Mutating a nanobody against a bacterial cupin type-2 domain-containing protein

Target sequence: MKTATEVVKLDHVISDLLPSCQTGSVEVQRDIPHHEHEPHTHPCDELLHVIRGSITFYIDGEPFTCFKGDRLSLKRNTPHSSKAGPNGCTYVIAVLKS

Starting nanobody (VHH) sequence: QVQLVESGGGLVQAGGSLRLSCAASGRTFIIRRSGWFRQAPGKEREIVGAIRSSDGGTYYADSVRGRVTISRDYAQNTVYLQMNSLKPEDTAVYYCAAGRRRPEDPYLPEEEVDYWGQGTQVTVSS

Co-folded model of the target and the binder:
């Protein structure tokens, strides 16, 4: 009997978030439960993909709650803050340059 | 807050192929399902197919199964409809659609569409 193991292949995530024609970088972020990020902006467009847990992003007071598998498109120079859910959050951030 | 713009429509001979594109733009958005609907003259709008963002699972209507493929490009926020072996019956205005609700399957009921494109005409001549 084999225990089913959920394996997320990094290569597949990167290829999905940063296709070969797109210059950029990928970061992995882990927030502990209820961790908050103060309001800030980024100079590049970002695509976020939640691997585990949940996180809510706040833009102009509007919440965008992301769970495992969700992808958030965030346009450059958009002020936002965030709060990780009760089980924290592990997510990937693709920074899209050009 | 999300704008969907279709492109790629036009006139094509029966038996031909056509690829439609739908680009999503906006400051911040989460789209959990995307799909294509069509409306032929004098008929009600009907689903063509849909794709679930989280895993790429697809649904296709029986009338087009085997002749269309939905694919996506997350970095460009674009969804494609590849149509092959086109028939005059495929003549319609094709609409891009997107939903935010968390799905259990890739099927996208019209009632759960949050964003619509303006439509692109596809005409298949005999």
């Amino acid at each position: 009997m084999k225990t089913a193991t959920e394996v997320v292949k990094l290569d597949h995530v990167i290829s999905d978030l940063l296709p070969s024609c797109q210059t950029g970088s990928v970061e992995v972020q882990r927030d502990i439960p209820h961790h908050e990020h103060e309001p800030h902006t980024h100079p590049c467009d970002e695509l976020l993909h939640v691997i585990r847990g949940s996180i809510t992003f706040y833009i102009d007071g509007e919440p965008f709650t992301c769970f495992k598998g969700d992808r958030l498109s965030l346009k450059r120079n958009t002020p936002h803050s965030s709060k990780a859910g009760p089980n924290g959050c592990t997510y990937v951030i693709a920074v899209l340059k050009s | 807050q999300v704008q969907l713009v279709e492109s790629g429509g036009g006139l094509v001979q029966a038996g031909g192929s056509l690829r439609l594109s739908c680009a999503a733009s906006g400051r911040t958005f989460i789209i959990r399902r995307s799909g294509w609907f069509r409306q032929a003259p004098g008929k009600e709008r009907e689903i063509v197919g849909a794709i679930r963002s989280s895993d790429g699972g697809t649904y296709y209507a029986d009338s087009v199964r085997g002749r269309v493929t939905i694919s996506r490009d997350y970095a460009q926020n674009t969804v494609y409809l590849q149509m092959n072996s086109l028939k005059p019956e495929d003549t319609a205005v094709y609409y891009c659609a997107a939903g935010r609700r968390r799905p259990e399957d890739p099927y996208l009921p019209e009632e759960e569409v949050d964003y619509w494109g303006q439509g692109t005409q596809v005409t298949v001549s005999s």

All structures and effects on binding described here were predicted by computation, and none has been tested experimentally.

Step 1. The starting nanobody served as the first working design. G26E replaced a CDR1 glycine that only grazed target K75. Predicted affinity diminished sharply, and the mutation was dropped. The variant had no reliable pose from which to read contacts, but the loop may have needed glycine's small size or backbone freedom.

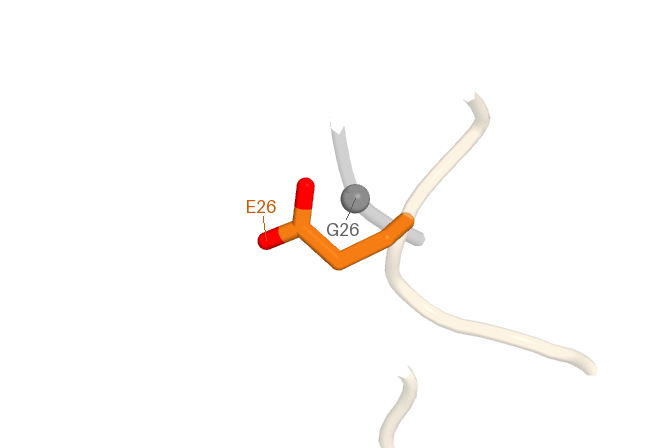
G26E, with no target residue near enough to draw; close-ups show the old side chain in gray, the new one in orange and target residues in blue. Dashes in these pictures mark polar contacts in a single prediction; the text counts only contacts that most of the models share.

Step 2. I30G removed a CDR1 side chain that rested against target F64, C66 and L72, while S53V changed a CDR2 residue with no lasting contact. With this pair, predicted binding suffered badly, and no dependable pose emerged. Loss of hydrophobic packing was a plausible cause, although the two mutations were not separated.

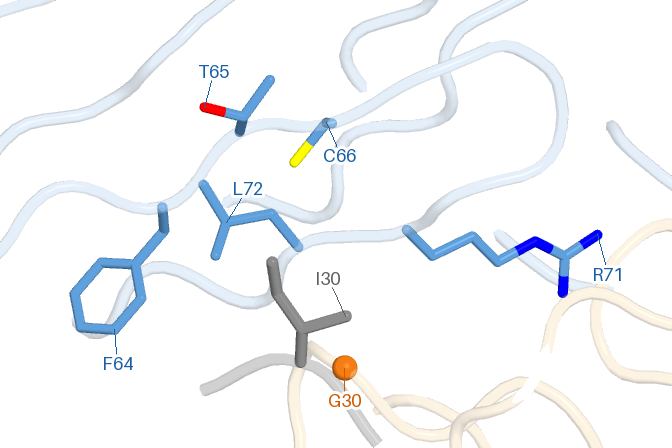
I30G beside target F64, C66 and L72.

Step 3. E111D shortened an acidic CDR3 residue that made no regular contact with the target. By the model's reckoning, the variant bound about as well as the working design, which was retained. D111 also stayed out of the interface, probably explaining why this conservative change mattered so little.

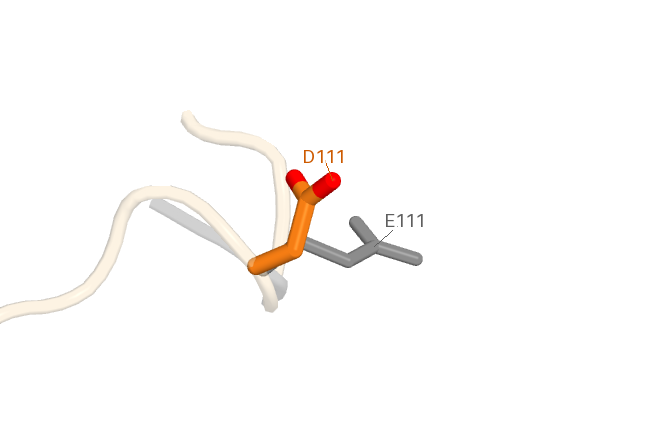
E111D, with no target residue close enough to show.

Step 4. F29T and R32K were made together in CDR1. Binder F29 lay against target S73, their backbones hydrogen-bonded. Binder R32 formed a salt bridge with target D70 and a hydrogen bond to the backbone of target T65. For the binder carrying both mutations, predicted association was strongly disfavored relative to the working design. It could not be placed with confidence. Losing the aromatic ring, arginine's branched hydrogen-bonding group, or both may have been responsible.

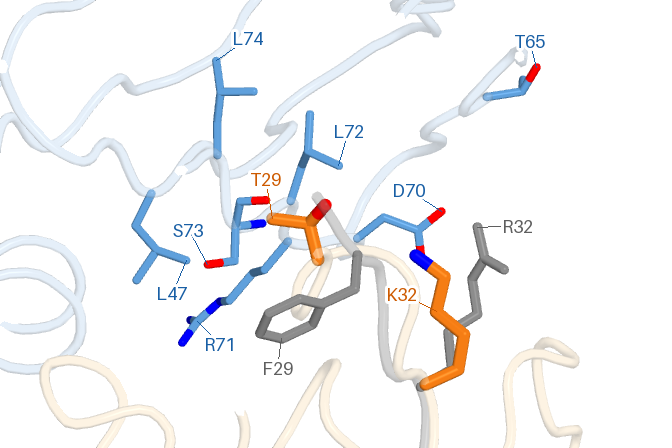
F29T and R32K overlaid on the working design's pose, near target T65, D70 and S73.

Step 5. I30L reshaped the side chain touching target F64, C66 and L72, and S54A removed the hydroxyl from a CDR2 serine next to target G69. Modeled binding deteriorated greatly, leaving no trustworthy pose. Leucine is about as hydrophobic as isoleucine but branches farther from the backbone, so a shape mismatch was one possibility.

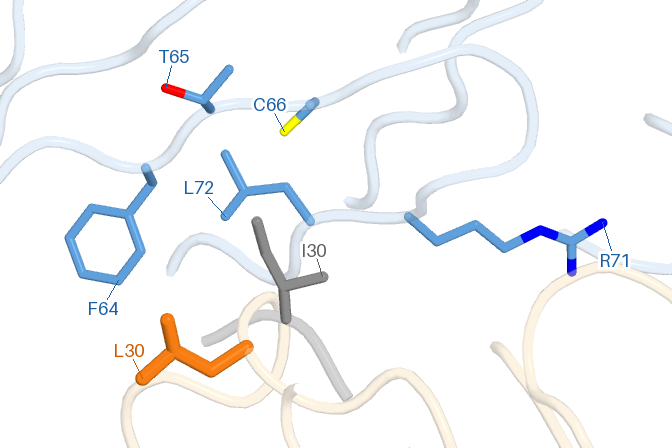
I30L overlaid on the working design's pose, near target F64, C66 and L72.

Step 6. S54A was then made alone, at the serine adjoining target G69. With this mutation, affinity was expected to hold roughly steady, and the working design stayed unchanged. Alanine kept the same contact, so the hydroxyl appeared dispensable. This pointed to I30L as the likely source of the loss in step 5.

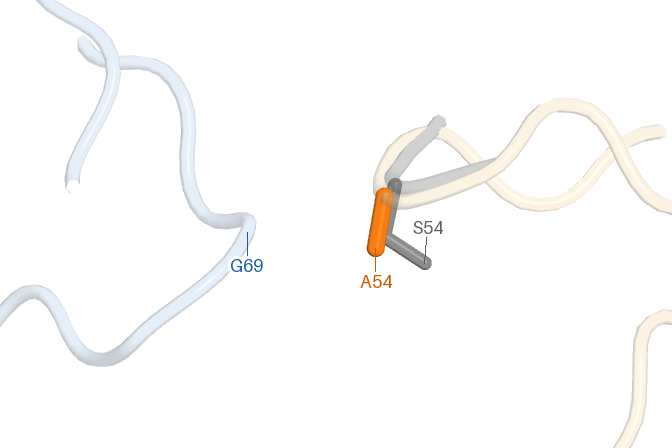
S54A beside target G69.

Step 7. R32T replaced the arginine that reached target D70 and the T65 backbone. Computed affinity fell far below that of the working design, and the pose became uncertain. A short, neutral threonine cannot form a salt bridge, which suggested that the starting design relied on arginine's reach and charge.

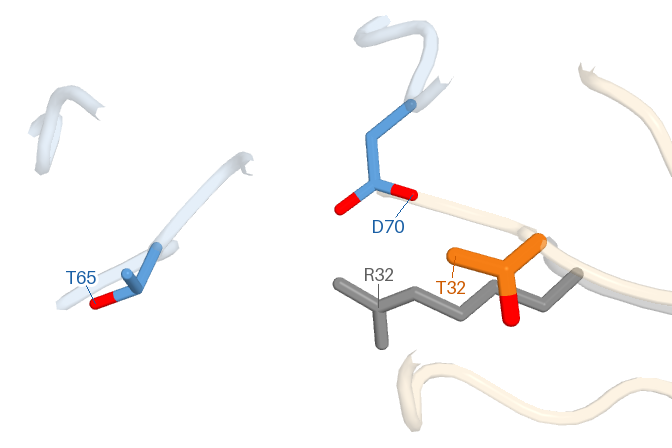
R32T with target T65 and D70.

Step 8. R27Y was paired with I30H. Binder R27, in CDR1, formed a salt bridge with target D60, touched T78 and shared a backbone hydrogen bond with K75; binder I30 met target F64, C66 and L72. On this combination, predicted binding suffered severely. No reliable contacts could be read, but removing a charge pair and putting a polar ring on a hydrophobic surface could each have contributed.

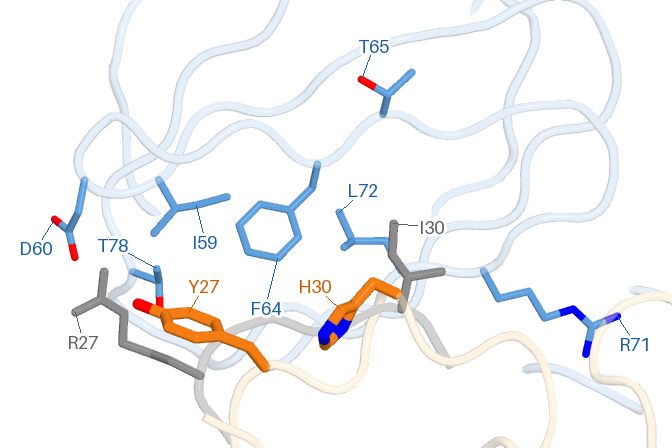
R27Y and I30H overlaid on the working design's pose, near target D60, F64, L72 and T78.

Step 9. F29K and R32Y changed the residue lying along target S73 and the arginine engaging target T65 and D70. The model judged this variant a much weaker binder than the working design and found no convincing pose. The loop still had an aromatic residue and a positive charge here, but apparently their places were not interchangeable.

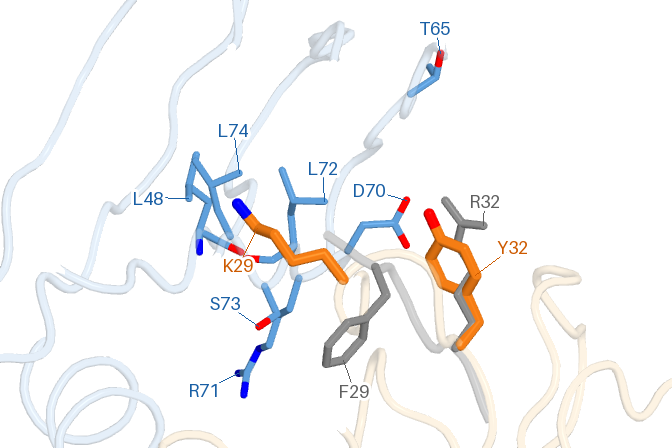
F29K and R32Y overlaid on the working design's pose, near target T65, D70 and S73.

Step 10. F29Y added a hydroxyl to the ring resting on target S73. For this variant, association was predicted to be far less favorable, with no well-defined pose. The old contacts did not explain so large an effect, since tyrosine can make the same backbone hydrogen bond. The ring's surroundings may have tolerated neither extra length nor polarity.

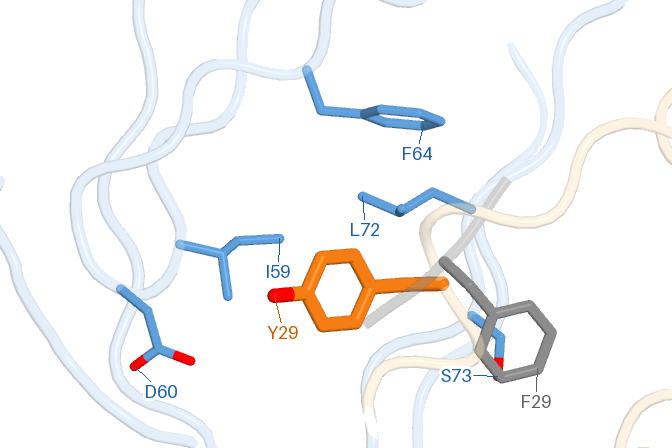
F29Y with target F64, L72 and S73.

Step 11. R33T in CDR1 and R101E in CDR3 replaced arginines that had no persistent target contact. Predicted binding deteriorated steeply against the working design, and the placement of the binder became unreliable. Direct contacts offered no explanation; altered loop conformation or the drop in positive charge might have mattered.

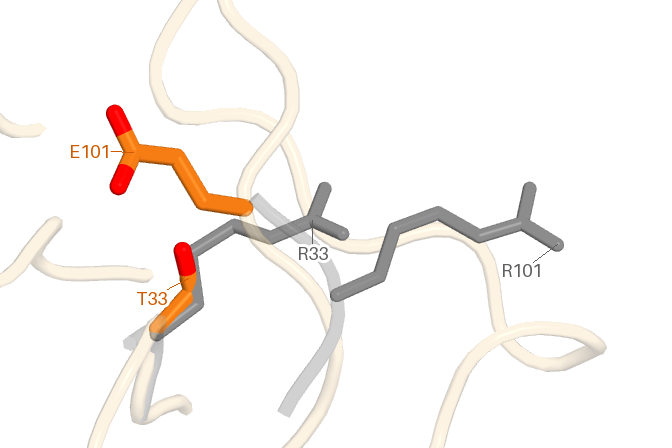
R33T and R101E overlaid on the working design's pose, with no target residue in drawing range.

Step 12. R27Y, now alone, replaced the arginine contacting target D60, K75 and T78. Affinity was expected to fall steeply with this mutation, and no credible pose was obtained. Tyrosine could in principle preserve the backbone hydrogen bond, so the missing salt bridge to target D60 was the likelier cause.

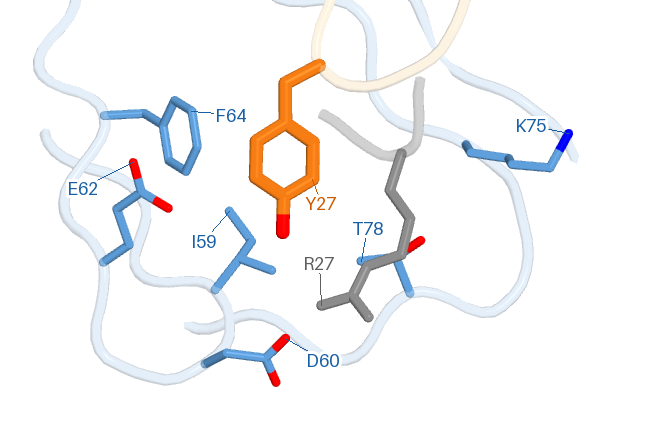
R27Y overlaid on the working design's pose, near target D60, K75 and T78.

Step 13. T28L was combined with R33T. Binder T28, in CDR1, sat among target I59, F64, L72 and L74, whereas binder R33 had no stable partner on the target. Predicted affinity improved greatly, and this variant became the working design. L28 touched the same hydrophobic cluster, T33 remained out of contact, and binder R27 gained packing against target I59. A larger, nonpolar leucine probably filled the cluster better than threonine, although the contribution of R33T was not isolated.

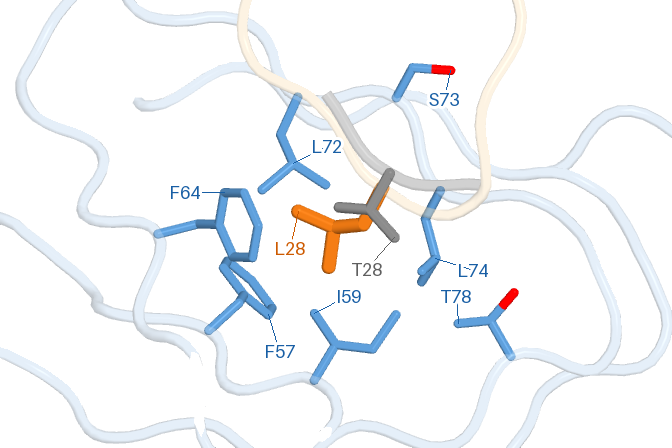
T28L among target I59, F64, L72 and L74.

Step 14. L28V shortened the new leucine in that cluster, and S53Q enlarged a serine that just brushed target R71. Modeled binding suffered heavily compared with the new working design, and no pose could be trusted. Valine, short and beta-branched like threonine, may have underfilled the site, though glutamine could also have interfered.

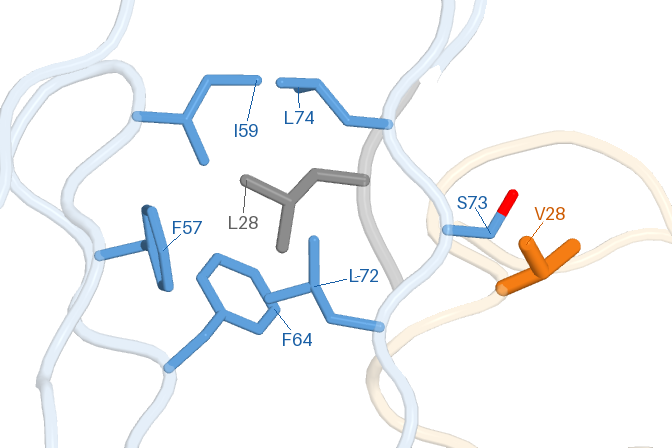
L28V overlaid on the working design's pose, among target I59, F64, L72 and L74.

Step 15. G26L and S54K put large side chains where glycine skimmed target K75 and serine met target G69. By the model's reckoning, the variant was a far weaker binder. Both positions kept those contacts, while the rest of CDR1 shifted. Binder I30 gained target D70, and binder I31 gained packing and a backbone hydrogen bond with target R71. Meanwhile, binder R27, F29 and I30 lost their packing against target I59, S73 and L72, respectively. The loop may have been seated less well, but these mixed changes did not settle the cause.

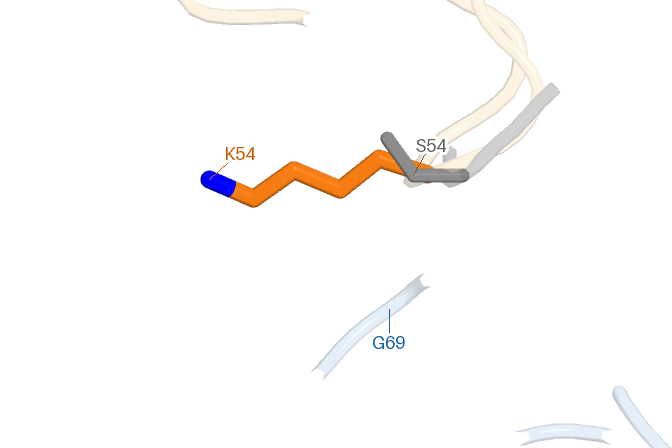
S54K beside target G69.

Step 16. F29Y and S54D altered the residues lying against target S73 and G69. For the binder carrying them, computed association was heavily disfavored, and its pose was unresolved. Given step 10, tyrosine alone could have accounted for this, so little could be inferred about aspartate.

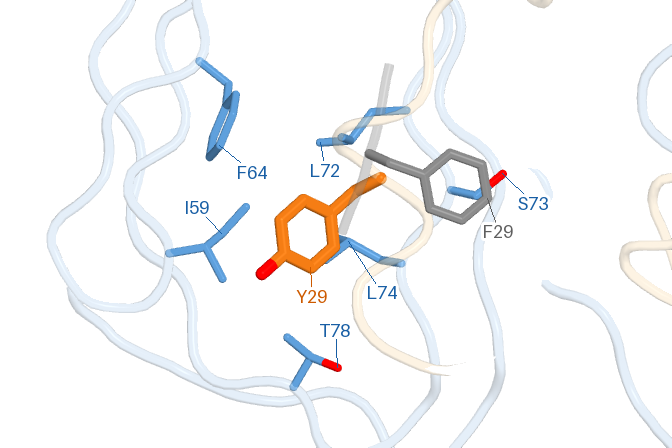
F29Y with target L72, S73 and L74.

Step 17. I31W enlarged a CDR1 residue in marginal contact with target R71, and R102Q neutralized a CDR3 arginine resting on target F67. Predicted binding held about steady, and neither mutation was kept. W31 made a backbone hydrogen bond with target R71, while Q102 hydrogen-bonded to target D70 and the G69 backbone. Such gains may have been offset as binder R27 and F29 lost packing against target I59 and S73.

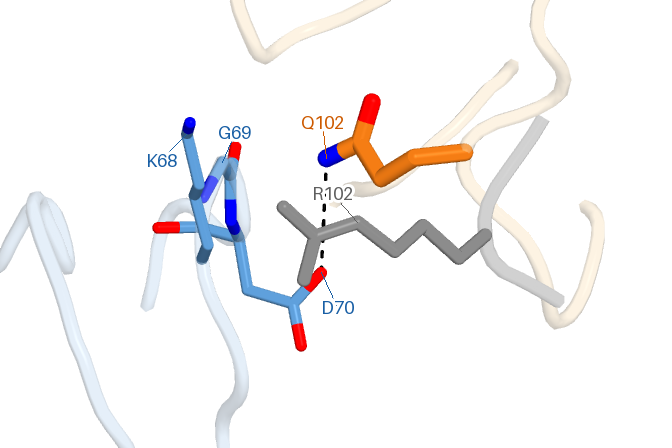
R102Q near target K68, G69 and D70, with the earlier binder overlaid on the variant's pose.

Step 18. S53G removed the CDR2 side chain at a position only lightly touching target R71. Affinity was predicted to rise, and the mutation joined the working design. G53 itself still made little contact. However, binder I31 gained packing and a backbone hydrogen bond with target R71, and binder I30 exchanged target L72 for D70. Binder R32 lost its hydrogen bond to target T65 and its packing against D70. Glycine probably acted indirectly, giving CDR1 room to settle along the target strand, though similar I31 contacts had not been sufficient in step 15.

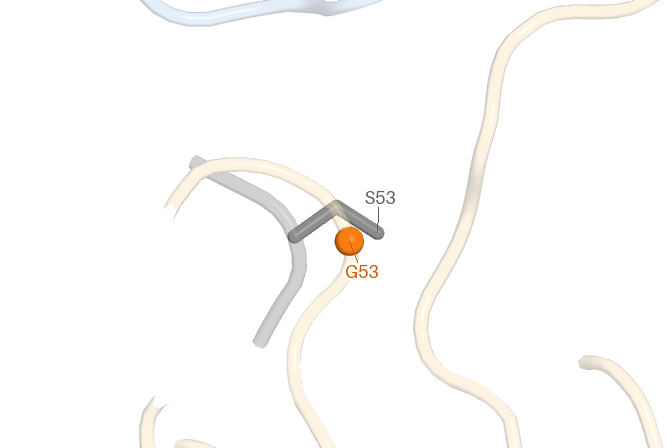
S53G, with no target residue near enough to appear.

Step 19. L28S placed a small polar residue where leucine contacted target I59, F64, L72 and L74. Predicted affinity diminished greatly, so leucine was retained. S28 still touched target I59 and L74 and hydrogen-bonded to the K75 backbone, but no longer reached F64 or L72. Binder R27 and I31 also lost packing against target I59 and L72. The added hydrogen bond apparently could not make up for the lost hydrophobic burial.

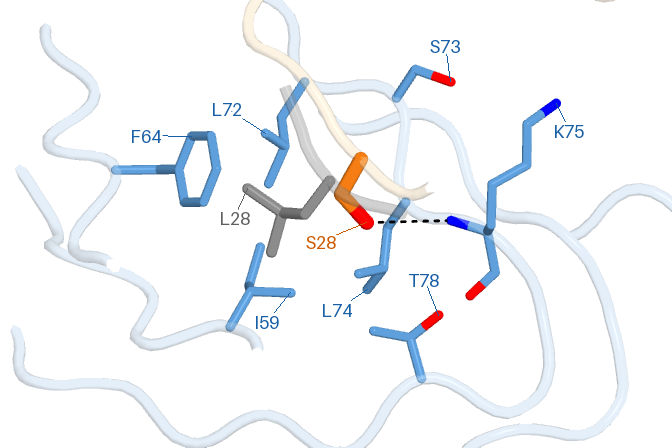
L28S among target I59, F64, L72, L74 and K75.

The best design overall came from step 18. It carried T28L, R33T and S53G and was predicted to bind far better than the starting nanobody, with a confidently modeled interface.

Final sequence: QVQLVESGGGLVQAGGSLRLSCAASGRLFIIRTSGWFRQAPGKEREIVGAIRGSDGGTYYADSVRGRVTISRDYAQNTVYLQMNSLKPEDTAVYYCAAGRRRPEDPYLPEEEVDYWGQGTQVTVSS

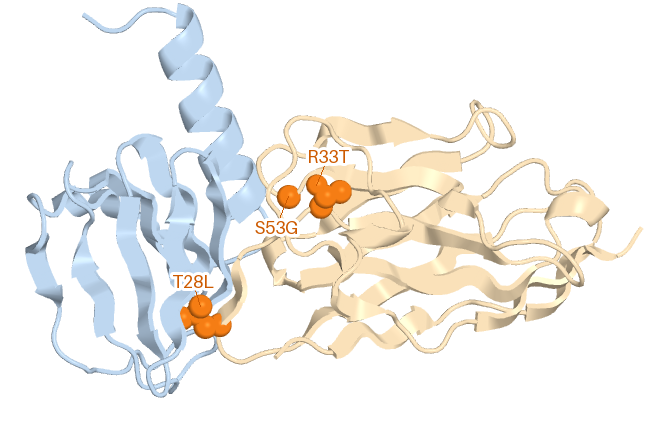
The whole final complex, with the target in pale blue, the binder in pale orange and side chains that differ from the start as orange spheres.

The predictions favored a binder whose CDR1 ran alongside the target chain, with binder R27, F29 and I31 making backbone hydrogen bonds to target K75, S73 and R71. Side-chain identity mattered along this stretch. Arginine was favored at binder position 27, opposite target D60, and leucine at 28, within the cluster of target I59, F64, L72 and L74. Phenylalanine was preferred at 29, and probably isoleucine at 30, which finished against target C66 and D70.

Outside CDR1, the predictions favored glycine at binder position 53 and accepted serine or alanine at 54. Binder R102 supplied the final salt bridge to target D70. Binder R32 had appeared important in the starting design but was not among the final contacts. Framework residues Y74, A75 and N77 extended the interface to target D16, P19, R71 and S73, although their preferences were never tested.

The changes to avoid, on these predictions, were shrinking binder residue 28 or making it polar, removing the charge at 27, and assuming that close substitutes such as F29Y or I30L would be harmless. Both variants that replaced binder G26 were also strongly disfavored, making glycine the safer choice at the entrance to the loop.